The starting design is a 94-residue minibinder directed at a DUF5615 domain-containing protein from Lewinellaceae. All structures and outcomes here are computed rather than measured, so the predicted effects on binding may be mistaken.

Target sequence: MKFLVDTQLPFKLAVALRRMGFEASHTTDYKNGHLLDDEKIREIAIENQQVIITKDADFFNAYILFGAPPKVLYLTFGNISNKALLTYFQDHFEAIYDLFDADSEIIELSRAGYADRTLST

Starting binder sequence: GLSPEEQYRGMQRLTDEFYAEYDALEAEWRRRKEAQGQPPSEDESFADEDNQGMPYLDEDGNYAYYDPRTGETVTASTAAELLARLRAALRARL

The binder's first helix lies across the target's Phe11, Lys12, Val15, Arg18 and Arg19 and reaches the stretch from Ala24 to Tyr30. Its first strand runs beside target Thr28 and the residues from Tyr30 to His34, while an acidic binder loop meets target Lys12, Ser81, Asn82 and Lys83. Each candidate is made from the best design so far, the incumbent, and compared with it.

## Candidate 1: positions 7, 12 and 55

Three binder residues change: Gln7 to Pro, Gln12 to Leu and Pro55 to Thr. Gln7 grazes target Asp29 and Lys31. Gln12 packs on target Arg18 and hydrogen-bonds to Ser25, Asp29 and the Ala24 backbone. Pro55 rests on target Phe11, with a backbone hydrogen bond to Thr28.

The combination is computed to be highly unfavorable, and no reliable pose emerges. Leucine cannot make glutamine's side-chain hydrogen bonds, and proline may disturb the helix, but the causes cannot be separated.

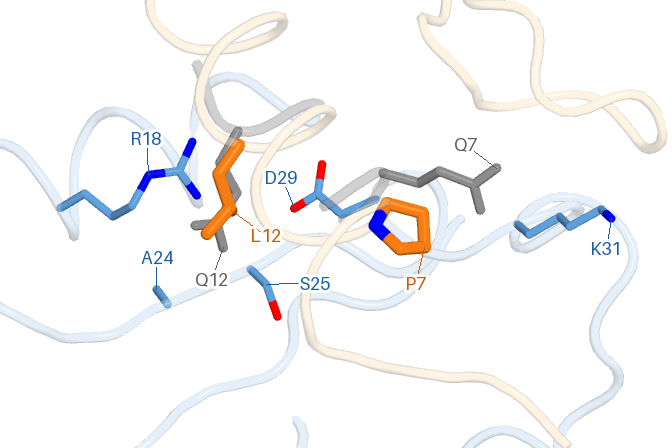
Gln12 to Leu and Gln7 to Pro near target Arg18, Ala24, Ser25, Asp29 and Lys31, with old side chains gray, new ones orange and target residues blue. Throughout, dashed lines are the polar contacts of just the one model drawn; the text follows the consensus of the predictions, so the two can differ.

## Candidate 2: position 22

The mutation is Tyr22 to Asn, in the binder's first helix, where the tyrosine only brushes target Lys12.

The modelled interaction gets weaker. Asn22 makes equally little contact, but the binder's Glu49 loses its salt bridge to target Lys12, and backbone hydrogen bonds to target Arg19 and Lys83 disappear, despite some new packing. The ring may help hold neighboring binder residues in place.

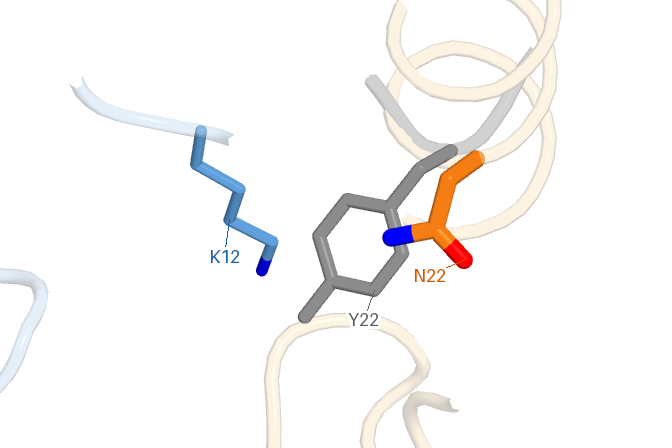
Tyr22 to Asn, shown with target Lys12.

## Candidate 3: position 8

Changing the binder's Tyr8 to Phe removes one hydroxyl group. The tyrosine packs against target Ser25, Asp29 and Tyr30 and hydrogen-bonds to Ser25.

This is predicted to boost binding, and the candidate becomes the incumbent. Phe8 keeps all the packing without the hydrogen bond. Perhaps that bond does not repay the cost of stripping water from the hydroxyl.

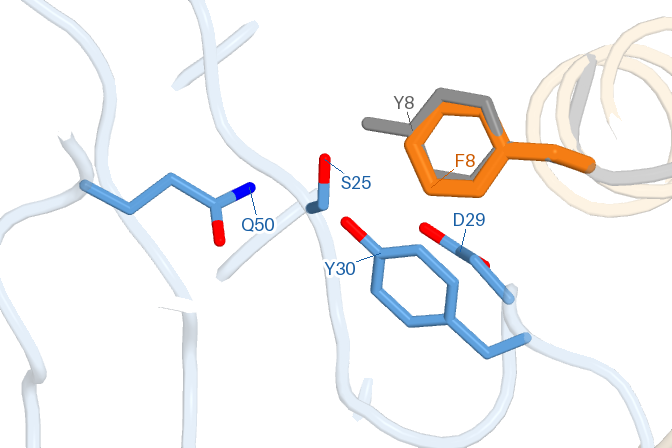
Tyr8 to Phe among target Ser25, Asp29, Tyr30 and Gln50.

## Candidate 4: positions 8, 12 and 55

The binder's mutations are Phe8 to Tyr, Gln12 to Arg and Pro55 to Ile. Phe8 lies on target Ser25, Asp29 and Tyr30, Gln12 bonds to Ala24, Ser25 and Asp29, and Pro55 touches Phe11.

Predicted binding falls sharply, with no dependable placement of the binder. Tyr8 permits a pose in the starting design, so suspicion falls on the other two mutations. Arginine at 12, for instance, would bring positive charge close to target Arg18.

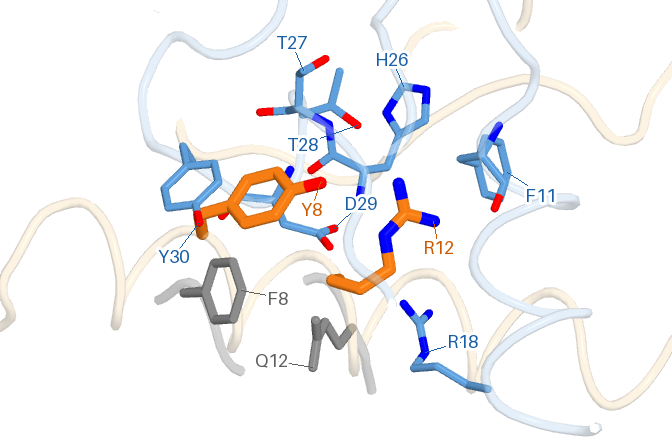
Phe8 to Tyr and Gln12 to Arg, laid onto the earlier design's pose near target Phe11, Arg18 and His26 through Tyr30.

## Candidate 5: position 15

Next comes Thr15 to Lys in the binder's first helix. The threonine packs on target Phe11 and hydrogen-bonds to Arg18.

The mutation is computed to be favorable and is carried forward. Lys15 still touches target Phe11, but trades the Arg18 bond for a hydrogen bond to Thr28 and a salt bridge with Asp29. The binder's Gln12 also gains packing on Asp29. Lysine probably suits this site because its hydrocarbon stem can lie against the ring while its charged tip reaches the carboxylate.

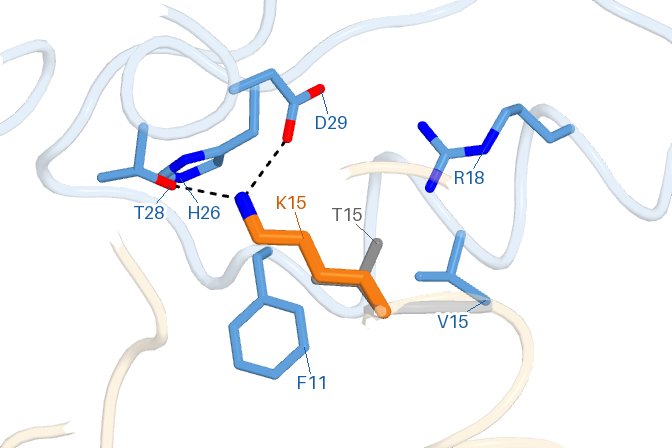
Thr15 to Lys among target Phe11, Val15, Arg18, His26, Thr28 and Asp29.

## Candidate 6: position 12

This candidate changes only the binder's Gln12 to Lys. The glutamine packs on target Arg18 and Asp29 and hydrogen-bonds to Ala24, Ser25 and Asp29.

The modelled interaction gets much weaker, and no trustworthy pose remains. Glutamine's neutral amide both donates and accepts hydrogen bonds, whereas lysine only donates and would put a positive charge beside target Arg18. The site appears to need the amide's particular geometry, which would also fit the earlier results with leucine and arginine.

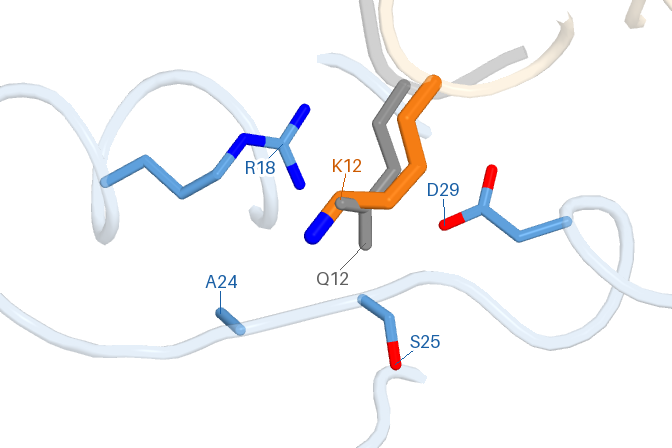
Gln12 to Lys beside target Arg18, Ala24, Ser25 and Asp29.

## Candidate 7: positions 18, 52 and 55

The binder receives Phe18 to Tyr, Gln52 to Glu and Pro55 to Met. Phe18 in the helix and Pro55 in the strand both touch target Phe11, while Gln52 in the loop has no lasting target contact.

Together they are predicted to boost binding, and all three enter the incumbent. Tyr18 and Met55 keep the contact with target Phe11, and the Met55 backbone bonds to Thr28. Glu52 now packs on target Pro10 and Phe11 and hydrogen-bonds to the backbone of Phe11 and Lys12, although binder Glu49 and Met54 lose some packing. A carboxylate is well suited to backbone NH groups exposed at the start of a helix, a plausible source of the gain, though no mutation can be credited alone.

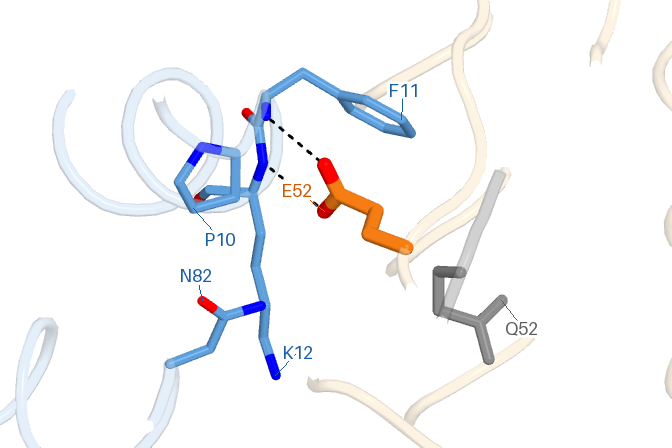
Gln52 to Glu near target Pro10, Phe11, Lys12 and Asn82.

## Candidate 8: position 19

The binder's Tyr19 lies across target Phe11, Lys12 and Val15, and the mutation is Tyr19 to Arg.

Predicted binding is essentially unchanged, so the incumbent stays. Arg19 covers the same three residues, and binder Glu49 and Glu52 gain contacts with target Lys12. The new positive charge also sits close to that lysine, and repulsion may cancel any benefit.

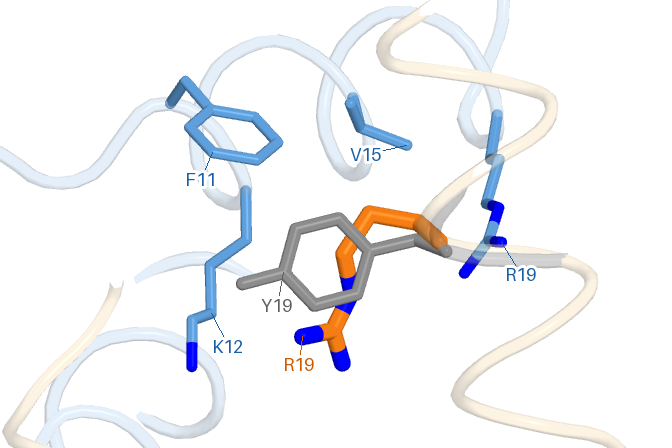
Tyr19 to Arg with target Phe11, Lys12, Val15 and Arg19.

## Candidate 9: position 56

In the binder's strand, the change is Tyr56 to Arg. The ring packs against target Thr28 and His34.

The computed effect is neutral, and tyrosine is retained. Arg56 touches only His34, and the binder's Gln12 loses its bond to target Ser25. Arginine's long side chain may replace enough of the ring's packing to make up for these losses.

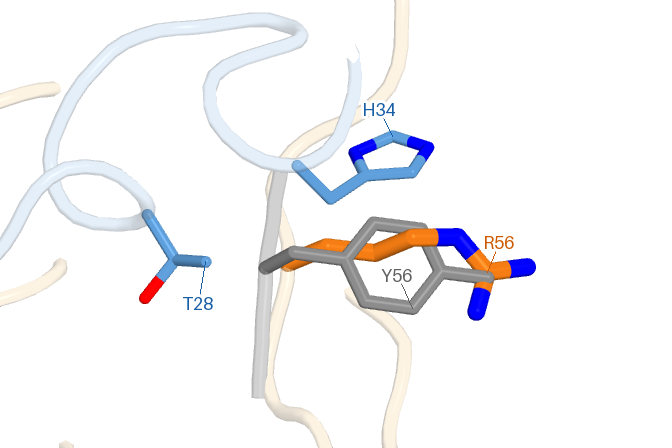
Tyr56 to Arg beside target Thr28 and His34.

## Candidate 10: position 8

Phe8 to Leu exchanges the binder ring that rests on target Ser25, Asp29 and Tyr30 for a smaller, branched side chain.

The modelled interaction holds about level, and Phe8 stays. Leu8 packs on target Asp29 and Tyr30 but no longer on Ser25. Taken with the tyrosine result, this suggests that nonpolar packing matters more here than aromaticity or a hydrogen bond.

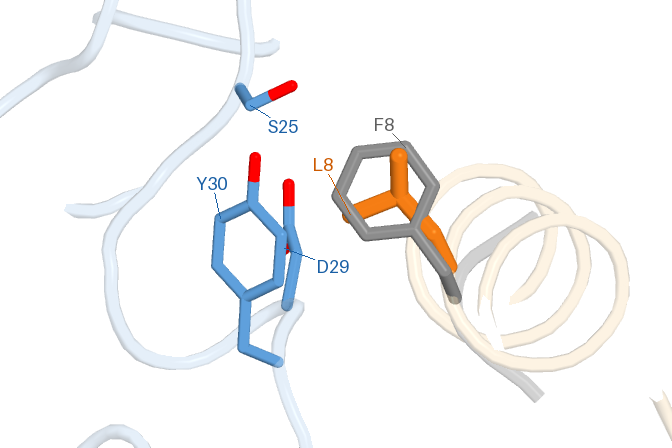
Phe8 to Leu with target Ser25, Asp29 and Tyr30.

## Candidate 11: positions 11, 18 and 58

The binder's mutations are Met11 to Gln, Tyr18 to Asn and Asp58 to His. Met11 packs on target Asp29 and Tyr18 on Phe11, while Asp58 skims Lys31 and Asn32.

This set is predicted to diminish binding greatly. The pose shifts, and although Gln11 still touches target Asp29, neither Asn18 nor His58 holds a steady contact. Binder Tyr19 leaves target Phe11 for Arg19, and Glu49 loses its links to target Lys12 and Asn82, while Glu59 gains a salt bridge to target Lys31. Uncovering Phe11 is a plausible cause, but the three mutations are not tested separately.

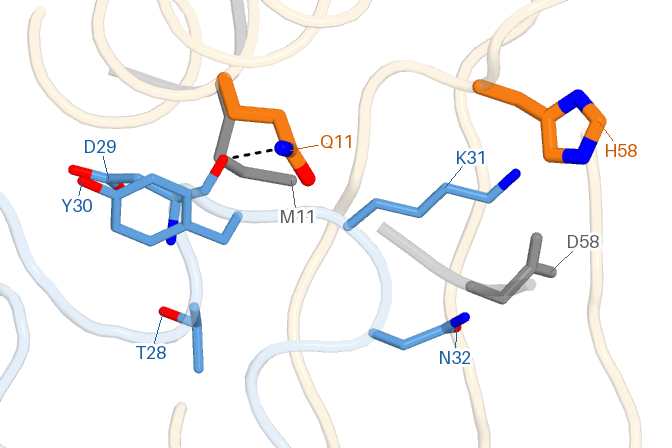
Met11 to Gln and Asp58 to His along target Thr28 through Asn32.

## Candidate 12: position 59

Glu59 to Lys reverses a charge in the binder loop after the strand. The Glu59 backbone hydrogen-bonds to target Lys31 and Asn32.

There is little change in predicted binding, and the incumbent stands. Lys59 keeps the bond to Lys31, though not the one to Asn32. Contact through the main chain probably explains why the charge matters so little.

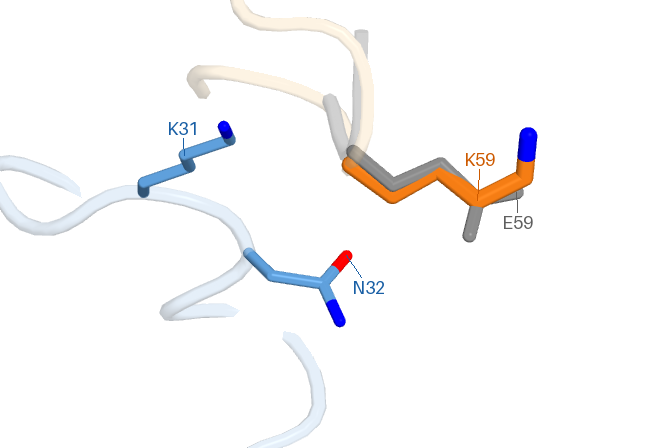
Glu59 to Lys near target Lys31 and Asn32.

## Candidate 13: position 58

The mutation is Asp58 to Phe, at a binder strand position that makes only glancing contact with target Lys31 and Asn32.

It is computed to be unfavorable. Phe58 packs on target His34, and binder Met54 and Glu59 gain contacts with target Thr28 and Asn32, respectively. However, the binder's Glu52 loses its packing on target Pro10 and both hydrogen bonds to the target backbone. Accommodating the ring may pull the preceding loop away from more valuable contacts.

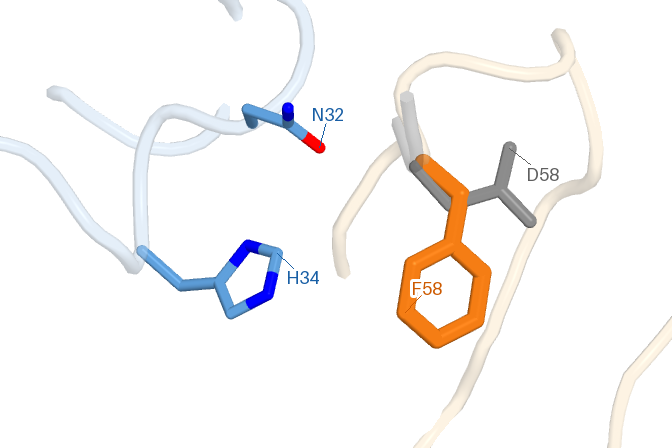
Asp58 to Phe beside target Asn32 and His34.

## Candidate 14: position 15

Here the binder change is Lys15 to His. The lysine touches target Phe11, hydrogen-bonds to Thr28 and pairs with Asp29.

The modelled interaction weakens markedly. His15 retains the Phe11 contact and hydrogen-bonds to Asp29, but the salt bridge and the Thr28 bond are gone. The binder's Gln12 also loses its hold on target Ser25 and Asp29. A shorter, stiffer, mostly uncharged side chain seems unable to replace lysine without unsettling this neighbor.

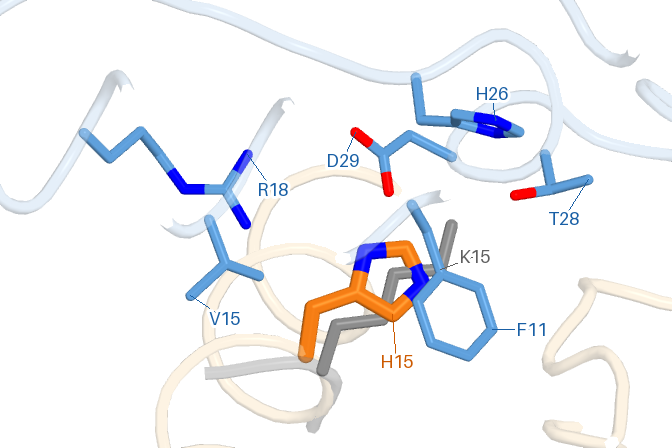
Lys15 to His among target Phe11, Val15, Arg18, His26, Thr28 and Asp29.

## Candidate 15: position 7

Gln7 to His alters an early residue of the binder's helix that scarcely reaches target Asp29 and Lys31.

The prediction is about the same as for the incumbent, which is kept. His7 has no persistent target contact, so this position probably contributes little directly.

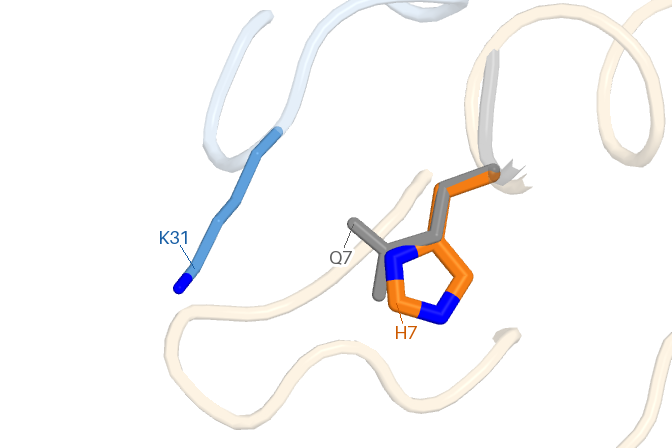
Gln7 to His with target Lys31.

## Candidate 16: positions 12, 15 and 18

The binder's helix takes Gln12 to Arg, Lys15 to Arg and Tyr18 to His. Gln12 bonds to target Ala24, Ser25 and Asp29, Lys15 bonds to Thr28 and Asp29, and both Lys15 and Tyr18 touch Phe11.

The result is computed to be strongly unfavorable, and the binder cannot be placed with confidence. Losing Gln12 may be enough, as it is in candidate 6, so the result says little about arginine at 15 or histidine at 18.

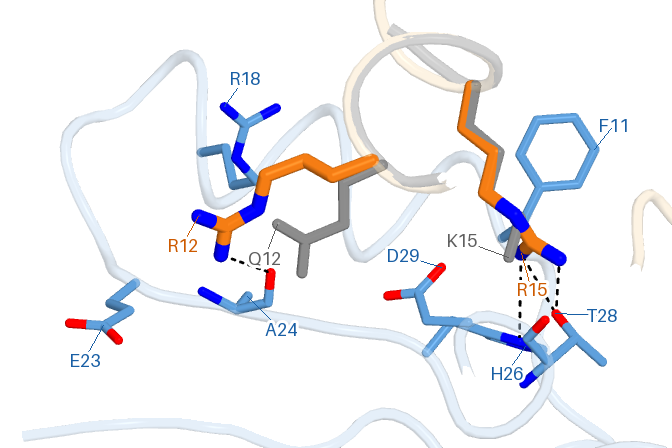
Lys15 to Arg and Gln12 to Arg near target Phe11, Arg18, Glu23, Ala24, His26, Thr28 and Asp29.

## Candidate 17: position 15

Lys15 to Ile puts a branched hydrocarbon where the binder's lysine touches target Phe11 and bonds to Thr28 and Asp29.

This is predicted to diminish binding severely. Ile15 packs on Phe11 but makes no polar contacts. Binder Tyr18 loses its contact with target Phe11, and Glu52 loses its Pro10 packing and its bond to the Phe11 backbone. Threonine, histidine, isoleucine and lysine all touch Phe11, so lysine's advantage probably comes from its reach and charge.

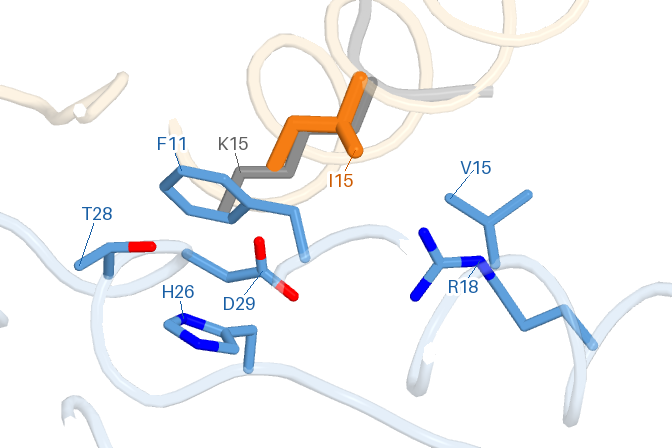
Lys15 to Ile among target Phe11, Val15, Arg18, His26, Thr28 and Asp29.

## What the target favors

The best design is candidate 7, which carries Tyr8 to Phe, Thr15 to Lys, Phe18 to Tyr, Gln52 to Glu and Pro55 to Met. Its interface is modelled with confidence, and its predicted binding is far stronger than that of the starting design.

Final binder sequence: GLSPEEQFRGMQRLKDEYYAEYDALEAEWRRRKEAQGQPPSEDESFADEDNEGMMYLDEDGNYAYYDPRTGETVTASTAAELLARLRAALRARL

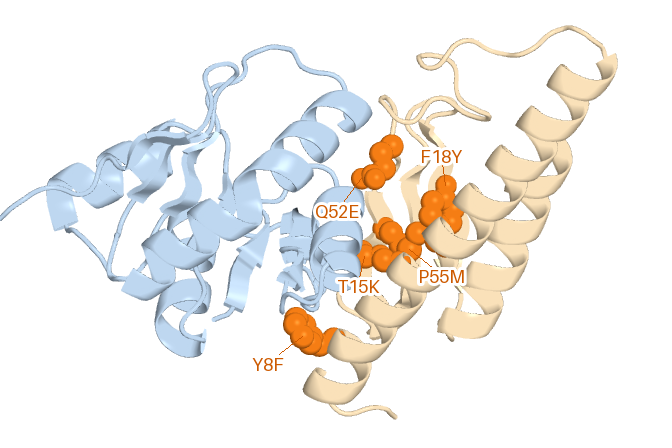
The final complex, with the target pale blue, the binder pale orange and side chains that differ from the start as orange spheres.

The predictions favor a precise polar pair on the binder's helix: glutamine at 12 for target Ala24, Ser25 and Asp29, and lysine at 15 for Thr28 and Asp29. Position 8 does best with a nonpolar side chain, either phenylalanine or leucine. Target Phe11 is surrounded by binder positions 15, 18, 19, 52 and 55, with Glu52 also bonding to the target backbone, although the residues at 18, 52 and 55 are supported only as a group. Binder Asp16, Asp23 and Glu49 pair with target Arg18, Arg19 and Lys12, respectively, but are never varied.

Binder positions 7, 19, 56 and 59 tolerate the single substitutions tried, without predicted gain. The predictions argue against replacing Gln12, putting histidine or isoleucine at 15, shrinking Tyr22 to asparagine or enlarging Asp58 to phenylalanine. In those last two cases, a binder residue that hardly meets the target appears to influence contacts made by others.